Biochemist: The target is the small subunit of an archaeal phosphomevalonate dehydratase: MKHIQLKGRTISKGQVEGEAIVSHKPISFLGGVNDDGIIIDKENELYGKSIKDKIFVFPTGKGSTVGSYVIYALAKKGILKGIINSQCEVIVATGAILGKIPLVDNIDISKINNGDRVIINGDNGTIKLFKEE

The starting antibody Fv, numbered sequentially along each chain, is: VH: QVQLVESGGNVVQPGRSLRLSCTASGFTVRGYYMHWVRQAPDKGLEWVAIITKNEGYGFYADSVKGRFTISRDNSKDTLYLQMNSLRAEDTAVYYCAKHGVTSKGDEFLDVWGQGTTVTVSS VL: DIQMTQSPSTLSASVGDRVTITCRASQSVYSYLAWYQQKPGKAPKLLIYKASTLQSGVPSRFSGSGSGTEFTLTISGLQPDDFATYYCQQLYRGITFGQGTKVEIK

Here is the predicted structure of the unmutated complex.
Amino acid sequence: MKHIQLKGRTISKGQVEGEAIVSHKPISFLGGVNDDGIIIDKENELYGKSIKDKIFVFPTGKGSTVGSYVIYALAKKGILKGIINSQCEVIVATGAILGKIPLVDNIDISKINNGDRVIINGDNGTIKLFKEE
Amino acid sequence: QVQLVESGGNVVQPGRSLRLSCTASGFTVRGYYMHWVRQAPDKGLEWVAIITKNEGYGFYADSVKGRFTISRDNSKDTLYLQMNSLRAEDTAVYYCAKHGVTSKGDEFLDVWGQGTTVTVSS
Amino acid sequence: DIQMTQSPSTLSASVGDRVTITCRASQSVYSYLAWYQQKPGKAPKLLIYKASTLQSGVPSRFSGSGSGTEFTLTISGLQPDDFATYYCQQLYRGITFGQGTKVEIK
């Protein structure tokens, strides 16, 4: 097992470790993720899967200001614990900051596979990524 | 028939408190993000607050933050607005409204109540 | 906060007229824009969402257009039932309404 360090931009401070769950499509938190952290967007490759206890990796968010409140609620329930983005948009950033969820963007998410162990360091904007052979 | 009904509006003195209620017919409020929106006499609409579905977390306009609390009682399927430290500027008709969303993620306020009037006056 | 500015504030028109109301956002709201109709003493009623999509049950004489920072509501062939105040509302970042446009009988 080897590790790779990726450098990005801190959007929300804090450190967290977990298993990556990766979407290659934009995420709408209102209508795309239910109250239990299940992906309910039938057109997303993660349909039916849970983000609970995982580091959620996706290119960017979409949707309205209510998406920030969905993120806040998922954070306060302990379901959403960390986010990695290619390009964070303002609704996701706001929700992560309010919910105190570590978030780093400007990451090439193509380097992260489902199941990879990742460490977000939102205090210095780095991702440590552990790969299987 | 889908309908929202507000109640609890009254005439009160500055510094006093009121609690507004909102109940639904034809749907349950607990299944939706819900809003309070107000309209001062001869003025436009001003957003006041939103509440999350089951968790009941509230978010507020700056003009009311720290004074107003939005809440819900899931056992009664009822939305509330607790208004403390009322000011003359809070005089308005208060509407509750349902946050609607389509399967494509389009959002709007699709069901509005008829409003309840709060007058803050000495 | 994103400010929403409507023009005109008041508009006088006759039955059968084509009327246009403009709404401008202080920064892009993309297509997260809705239009509401309000008659005196009544609650607002949703007319249009996503800038141009007509709500179910709204007459086809109502139409919306625009994206980004500039939006219009058009009423083609004004009817007696259309004399009301109209509000635009953005919900992209925060939730804010325009100040309203009153459409009055000439």
């Amino acid at each position: 097992m080897k590790h790779i360090q990726l450098k990005g931009r801190t959007i929300s401070k804090g450190q967290v470790e977990g298993e990556a769950i990766v979407s290659h499509k934009p995420i709408s938190f209102l209508g795309g993720v239910n109250d239990d952290g299940i992906i309910i967007d039938k057109e997303n490759e993660l349909y039916g899967k849970s983000i609970k206890d995982k580091i959620f990796v996706f290119p960017t968010g979409k949707g309205s200001t209510v998406g920030s409140y969905v993120i806040y609620a998922l954070a306060k329930k302990g379901i959403l614990k960390g986010i990695i983005n290619s390009q964070c948009e303002v609704i996701v950033a706001t929700g992560a900051i309010l919910g105190k969820i570590p978030l780093v963007d400007n990451i090439d998410i193509s380097k992260i596979n489902n199941g990879d162990r990742v460490i977000i360091n939102g205090d210095n904007g780095t991702i440590k990524l552990f790969k299987e052979e | 028939q889908v309908q929202l009904v507000e109640s609890g509006g009254n005439v009160v003195q500055p510094g006093r408190s009121l609690r507004l209620s909102c109940t639904a017919s034809g749907f349950t409020v607990r299944g939706y993000y819900m809003h309070w929106v107000r309209q001062a006499p001869d003025k436009g609409l001003e957003w006041v607050a939103i509440i999350t579905k089951n968790e009941g977390y509230g978010f507020y306009a700056d003009s009311v933050k720290g004074r107003f609390t939005i809440s819900r009682d899931n056992s009664k399927d009822t939305l509330y607005l607790q208004m403390n430290s009322l000011r003359a500027e809070d005089t308005a008709v208060y509407y509750c409204a349902k946050h609607g969303v389509t399967s494509k993620g389009d959002e709007f306020l699709d069901v509005w109540g008829q409003g309840t009037t709060v007058t803050v006056s000495s | 906060d994103i400010q929403m500015t409507q023009s005109p504030s008041t508009l006088s028109a006759s039955v059968g007229d084509r009327v246009t109301i403009t709404c401008r956002a202080s920064q892009s709201v993309y297509s997260y824009l809705a239009w509401y109709q309000q008659k005196p003493g009544k609650a607002p009623k949703l007319l249009i969402y996503k800038a141009s999509t007509l709500q179910s049950g709204v007459p086809s004489r109502f139409s919306g257009s625009g994206s980004g920072t500039e939006f219009t509501l058009t009423i083609s062939g004004l009817q007696p039932d259309d004399f009301a105040t109209y509000y635009c509302q953005q919900l992209y970042r925060g939730i804010t309404f325009g100040q309203g446009t009153k459409v009055e009988i000439k």

Structural biologist: All structures and outcomes here are computed predictions, untested by experiment.

Biochemist: The first round is VL L91I/Y92H. What do those residues touch, and what happens?

Structural biologist: VL L91 lies against target S64, VL Y92 against target V90, and both make backbone hydrogen bonds to target T65. Computed binding is essentially unchanged, so the start remains the baseline. Histidine loses the V90 contact, but both backbone bonds survive, which may explain the tolerance.

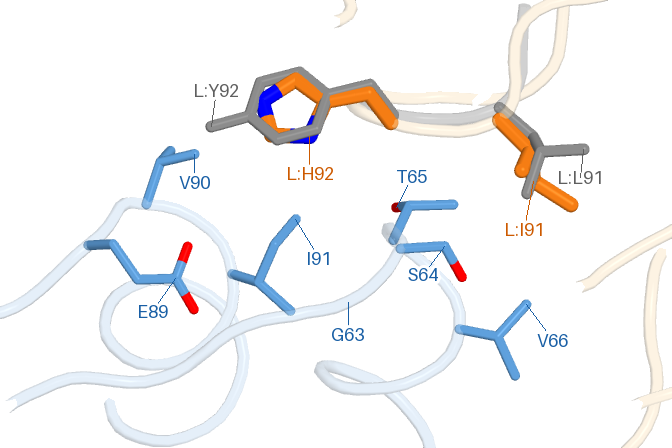
VL L91I/Y92H near target S64, T65 and V90, with old side chains gray, new ones orange and target residues blue. The close-ups each come from a single predicted structure, whose polar contacts are dashed; some don't hold up in repeat predictions, and the text doesn't count them.

Biochemist: What about VH I50V/K53Y?

Structural biologist: VH I50 contacts target V66 and Y69, while VH K53 forms a salt bridge with target D35. The pair is predicted to bind worse and is dropped. Valine no longer reaches V66, and tyrosine meets D35 without a complementary charge. Either loss could be responsible.

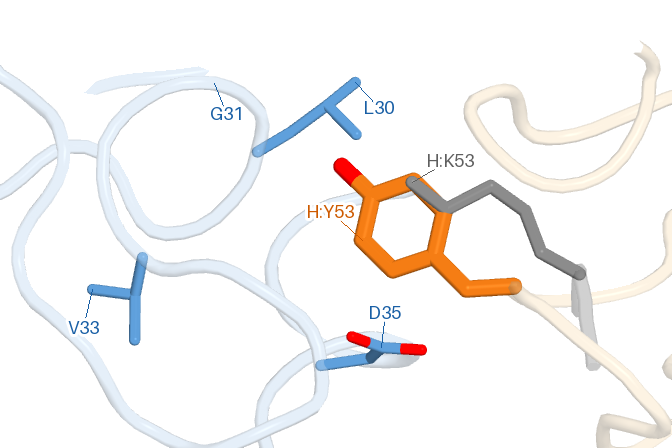
VH K53Y with target L30, G31, V33 and D35.

Biochemist: And VH Y33F/T52Y/N54Y/F59L?

Structural biologist: VH Y33 touches target L30, V66 and V70, VH T52 grazes target Y69, VH N54 hydrogen-bonds to target D35, and VH F59 meets target Y69 and Y72. Computed binding goes down, so the baseline stands. The antibody shifts, and VH L59 makes no lasting contact. Lost aromatic packing may contribute, though four mutations blur the cause.

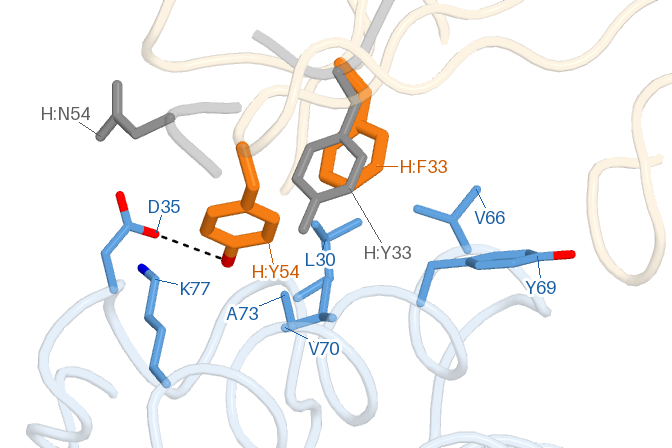
VH Y33F/N54Y with target L30, D35, V66, V70 and A73.

Biochemist: What does VL R93L do?

Structural biologist: The arginine rests against target V90. The mutant is expected to be a stronger binder and becomes the baseline. Leucine keeps that contact, VL Y92 gains target I91, and VL L91 moves its backbone bond from target T65 to S64. A nonpolar side chain probably suits this hydrophobic patch better than a charged one.

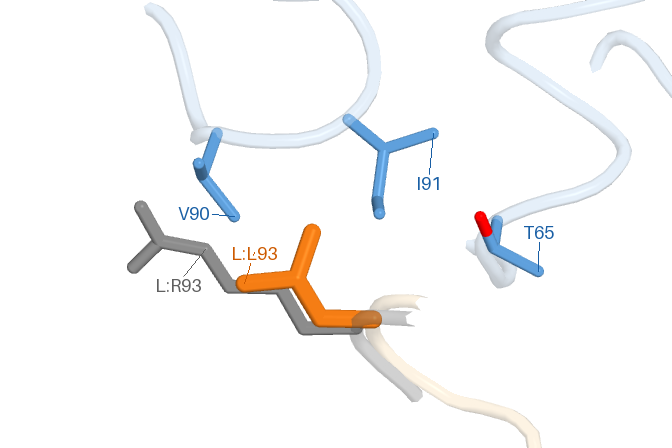
VL R93L with target T65, V90 and I91.

Biochemist: How does VH F59Y fare?

Structural biologist: The phenylalanine sits against target Y69 and Y72. The modelled interaction gets much weaker, so it stays phenylalanine. Tyrosine keeps Y69 but loses Y72, suggesting that the added hydroxyl is hard to accommodate beside these rings.

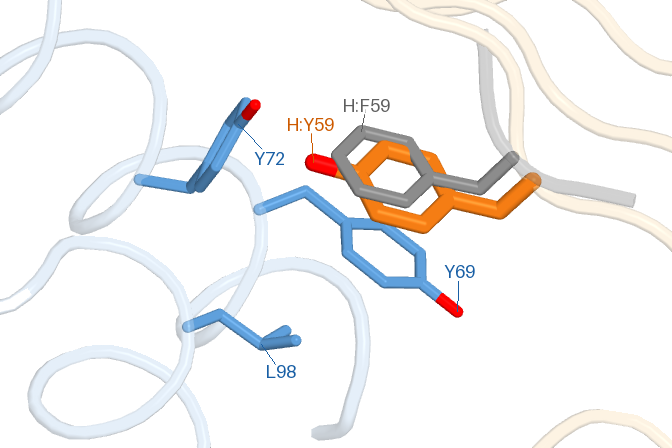
VH F59Y with target Y69, Y72 and L98.

Biochemist: What about VH Y33K/F59Y with VL Y32F/Y92F?

Structural biologist: The two VH rings cover target L30, V66, Y69, V70 and Y72. VL Y32 touches target G63 and S64, hydrogen-bonding to the G63 backbone, and VL Y92 contacts target T65, V90 and I91. This set is strongly disfavored by the calculation and discarded. No reliable binding arrangement emerges, so contacts cannot explain it, although VH F59Y is already costly alone.

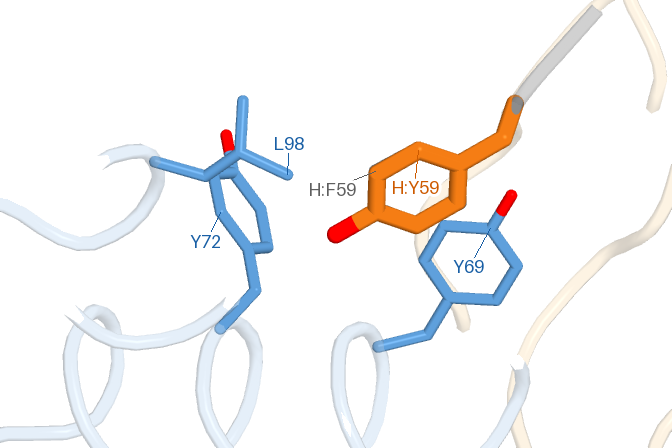
VH F59Y, overlaid on the earlier design's pose, with target Y69, Y72 and L98.

Biochemist: And VH K53Q/E107K with VL Y32A/L91I?

Structural biologist: VH K53 now only brushes target D35. VH E107 touches target L30 and hydrogen-bonds to target S64, which also bonds to the VL L91 backbone. VL Y32 covers target G63 and S64. The variant is predicted to bind worse and is set aside. VH K107 and VL A32 both disengage, probably costing more than VH D106 recovers by taking over target L30 and S64.

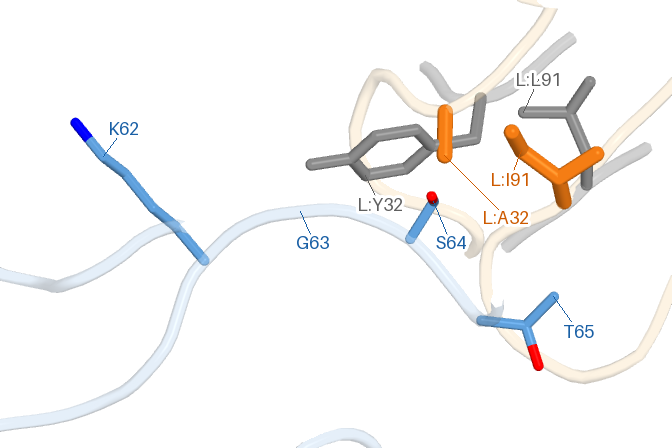
VL Y32A/L91I with target K62, G63, S64 and T65.

Biochemist: What comes of VH V101I with VL I95F?

Structural biologist: VH V101 touches target L30, and VL I95 touches target T65. Computed binding goes up, and both mutations enter the baseline. VH I101 keeps its partner, while VL F95 spans target T65, V66 and Y69. The ring's reach plausibly outweighs some contacts lost elsewhere, but neither mutation is tested alone.

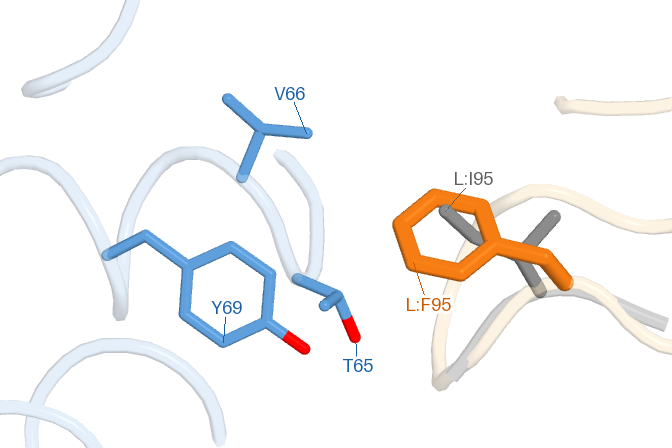
VL I95F with target T65, V66 and Y69.

Biochemist: How about VH G31S/G105L with VL Y30G/G94L?

Structural biologist: VL G94 skims target T65, and the others have no stable contact. The calculation favors the combination, which becomes the baseline. VH L105 reaches target L30 and G31, and the VL L94 backbone hydrogen-bonds to target T65. VH S31 and VL G30 stay unengaged. Added nonpolar burial and the backbone bond may both help, though their shares are unknown.

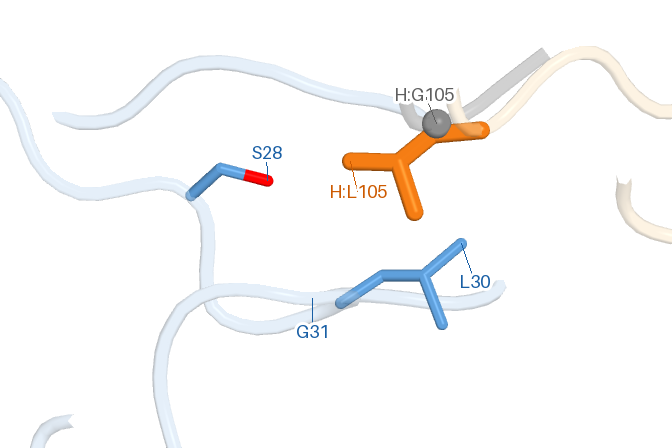
VH G105L with target S28, L30 and G31.

Biochemist: What happens with VH Y33V/F59P/E107Y and VL L93F?

Structural biologist: VH Y33 now contacts target V66 and Y69, and VH F59 target Y69, Y72 and L98. VH E107 bonds to target S64, and VL L93 meets target V90. Computed binding falls sharply, leaving the baseline in place. The complex is too uncertain to read, but removing two interface rings is a plausible cause.

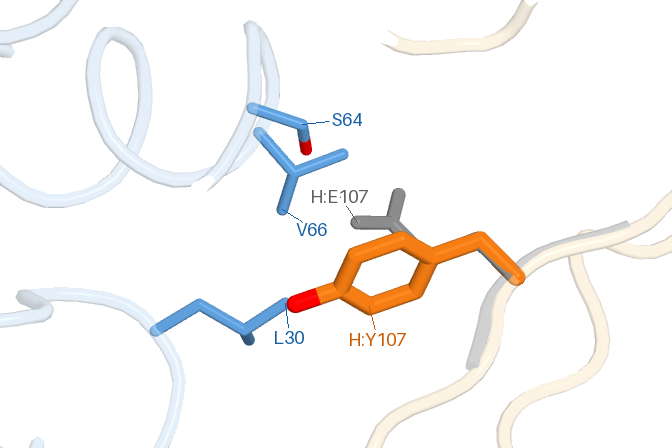
VH E107Y, overlaid on the earlier design's pose, with target L30, S64 and V66.

Biochemist: And VH Y57V?

Structural biologist: The tyrosine lies along target Y72, A73 and K76. This mutant is expected to be a weaker binder and is not kept. Valine reaches only Y72, and VH E55 loses its salt bridge to target K77. The large ring seems to cover the helix while helping position that glutamate.

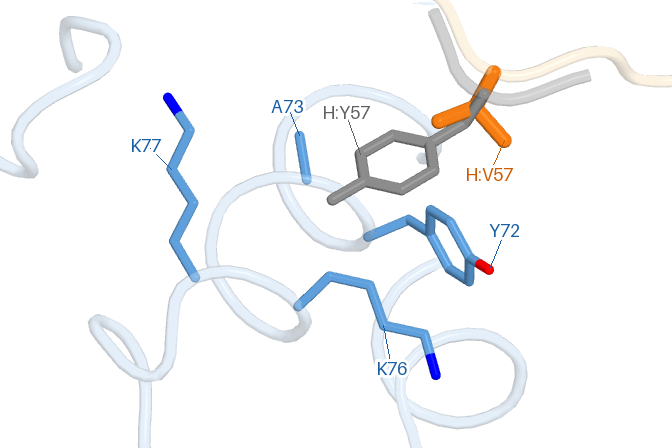
VH Y57V with target Y72, A73, K76 and K77.

Biochemist: What about VH Y33Q with VL F95Q?

Structural biologist: Both rings touch target Y69, with VH Y33 also on target V66 and VL F95 on target T65. The pair is predicted to bind far worse, and the baseline holds. There is no dependable structure to inspect, but flexible, polar glutamines probably replace these rings poorly on a largely nonpolar surface.

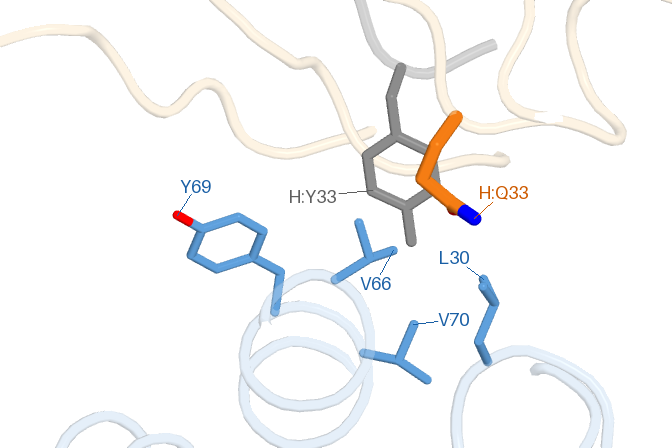
VH Y33Q with target L30, V66, Y69 and V70.

Biochemist: How does VH N54K compare?

Structural biologist: The asparagine hydrogen-bonds to target D35. Computed binding stays about level, so the baseline is retained. Lysine forms a salt bridge there instead, perhaps gaining only enough attraction to offset its lost hydration and freedom.

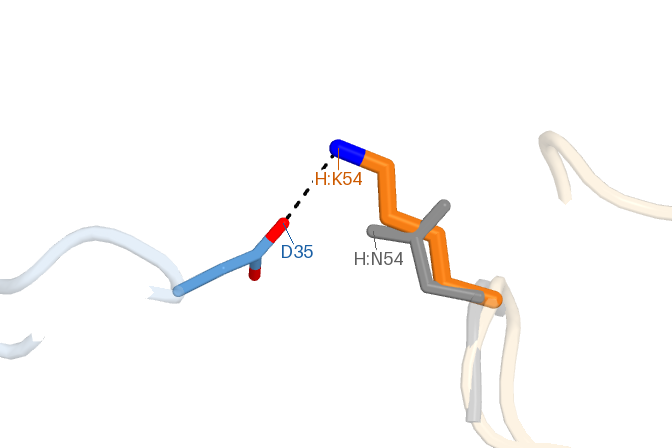
VH N54K with target D35.

Biochemist: And VH I50Y with VL Y32Q?

Structural biologist: VH I50 touches target Y69, and VL Y32 lies over target G63 and S64. The modelled interaction gets far weaker, and neither mutation is kept. VH Y50 adds target V66, while VL Q32 trades packing for a hydrogen bond to the target G63 backbone. Elsewhere, VH T52 loses target Y69 and VH L105 loses target L30. Crowding by the new ring or loss of the old one could unsettle the fit.

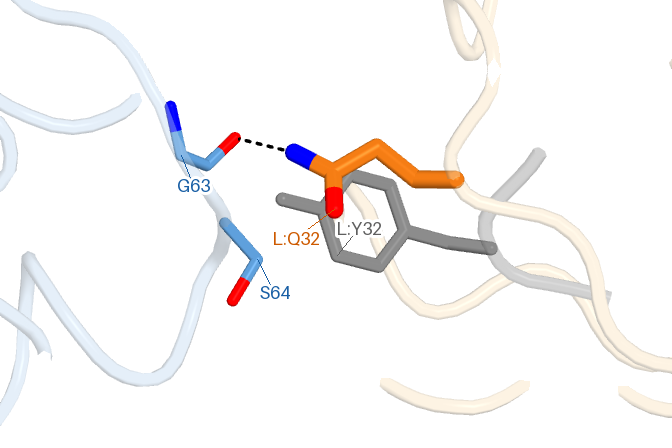
VL Y32Q with target G63 and S64.

Biochemist: What does VH N54Y with VL Y92N give?

Structural biologist: VH N54 bonds to target D35, while VL Y92 touches target G63 and I91 and bonds through its backbone to target T65. The calculation disfavors the pair, so it is dropped. VH Y54 hardly reaches its partner, and VL N92 keeps the backbone bonds but loses the packing. Either change might account for it.

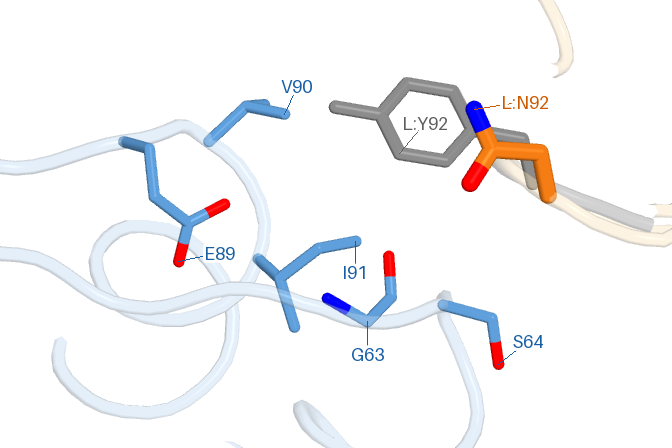
VL Y92N with target G63, S64, V90 and I91.

Biochemist: And VL F95N?

Structural biologist: The ring rests on target T65 and Y69. Computed binding goes down, so phenylalanine stays. Asparagine makes no persistent contact, supporting the idea that this position needs nonpolar bulk.

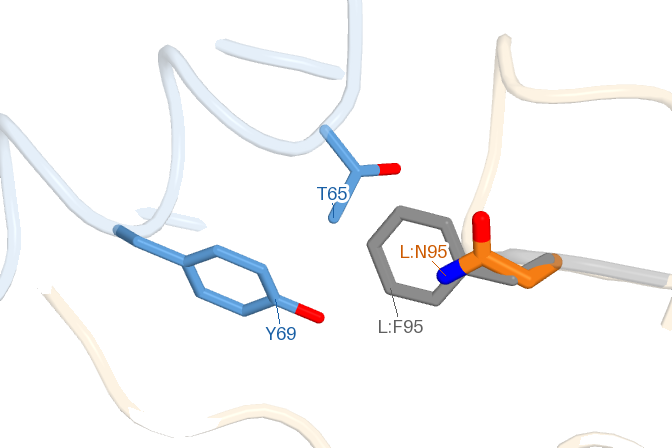
VL F95N with target T65 and Y69.

Biochemist: Which design is best overall?

Structural biologist: The one carrying VH G31S/V101I/G105L and VL Y30G/R93L/G94L/I95F. It has a confidently modelled interface and is predicted to bind far better than the start: VH: QVQLVESGGNVVQPGRSLRLSCTASGFTVRSYYMHWVRQAPDKGLEWVAIITKNEGYGFYADSVKGRFTISRDNSKDTLYLQMNSLRAEDTAVYYCAKHGITSKLDEFLDVWGQGTTVTVSS VL: DIQMTQSPSTLSASVGDRVTITCRASQSVGSYLAWYQQKPGKAPKLLIYKASTLQSGVPSRFSGSGSGTEFTLTISGLQPDDFATYYCQQLYLLFTFGQGTKVEIK

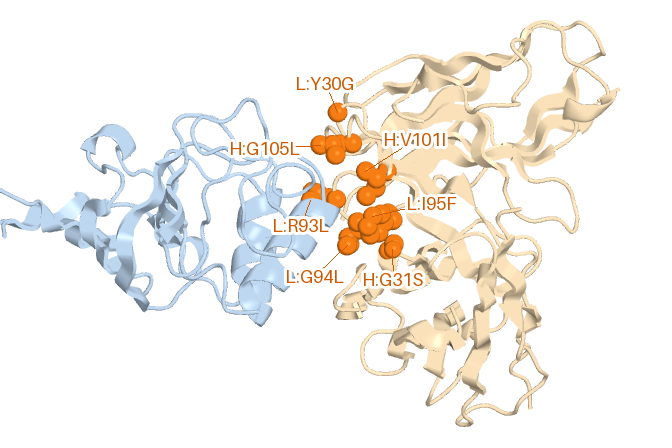
The final complex, with the target pale blue, the binder pale orange and side chains that differ from the start as orange spheres.

Biochemist: So what does this target want from a binder?

Structural biologist: The predictions favor aromatic rings along the target helix bearing V66, Y69 and Y72, supplied by VH Y33, Y57 and F59 and VL F95. They favor aliphatic side chains on the flanks: VL L93 against target V90 and, on evidence from combined mutations, VH I101 and L105 against target L30.

The favored design also covers target G63 with VL Y32 and Y92, and holds target T65 through the backbones of VL Y92 and L94. Its polar partners are VH E107 for target S64, VH E55 for target K77, and VH N54 for target D35, where lysine does about as well.

The calculations argue against a hydroxyl on VH F59 and against trading interface rings for small or polar side chains, most clearly at VH Y57 and VL F95.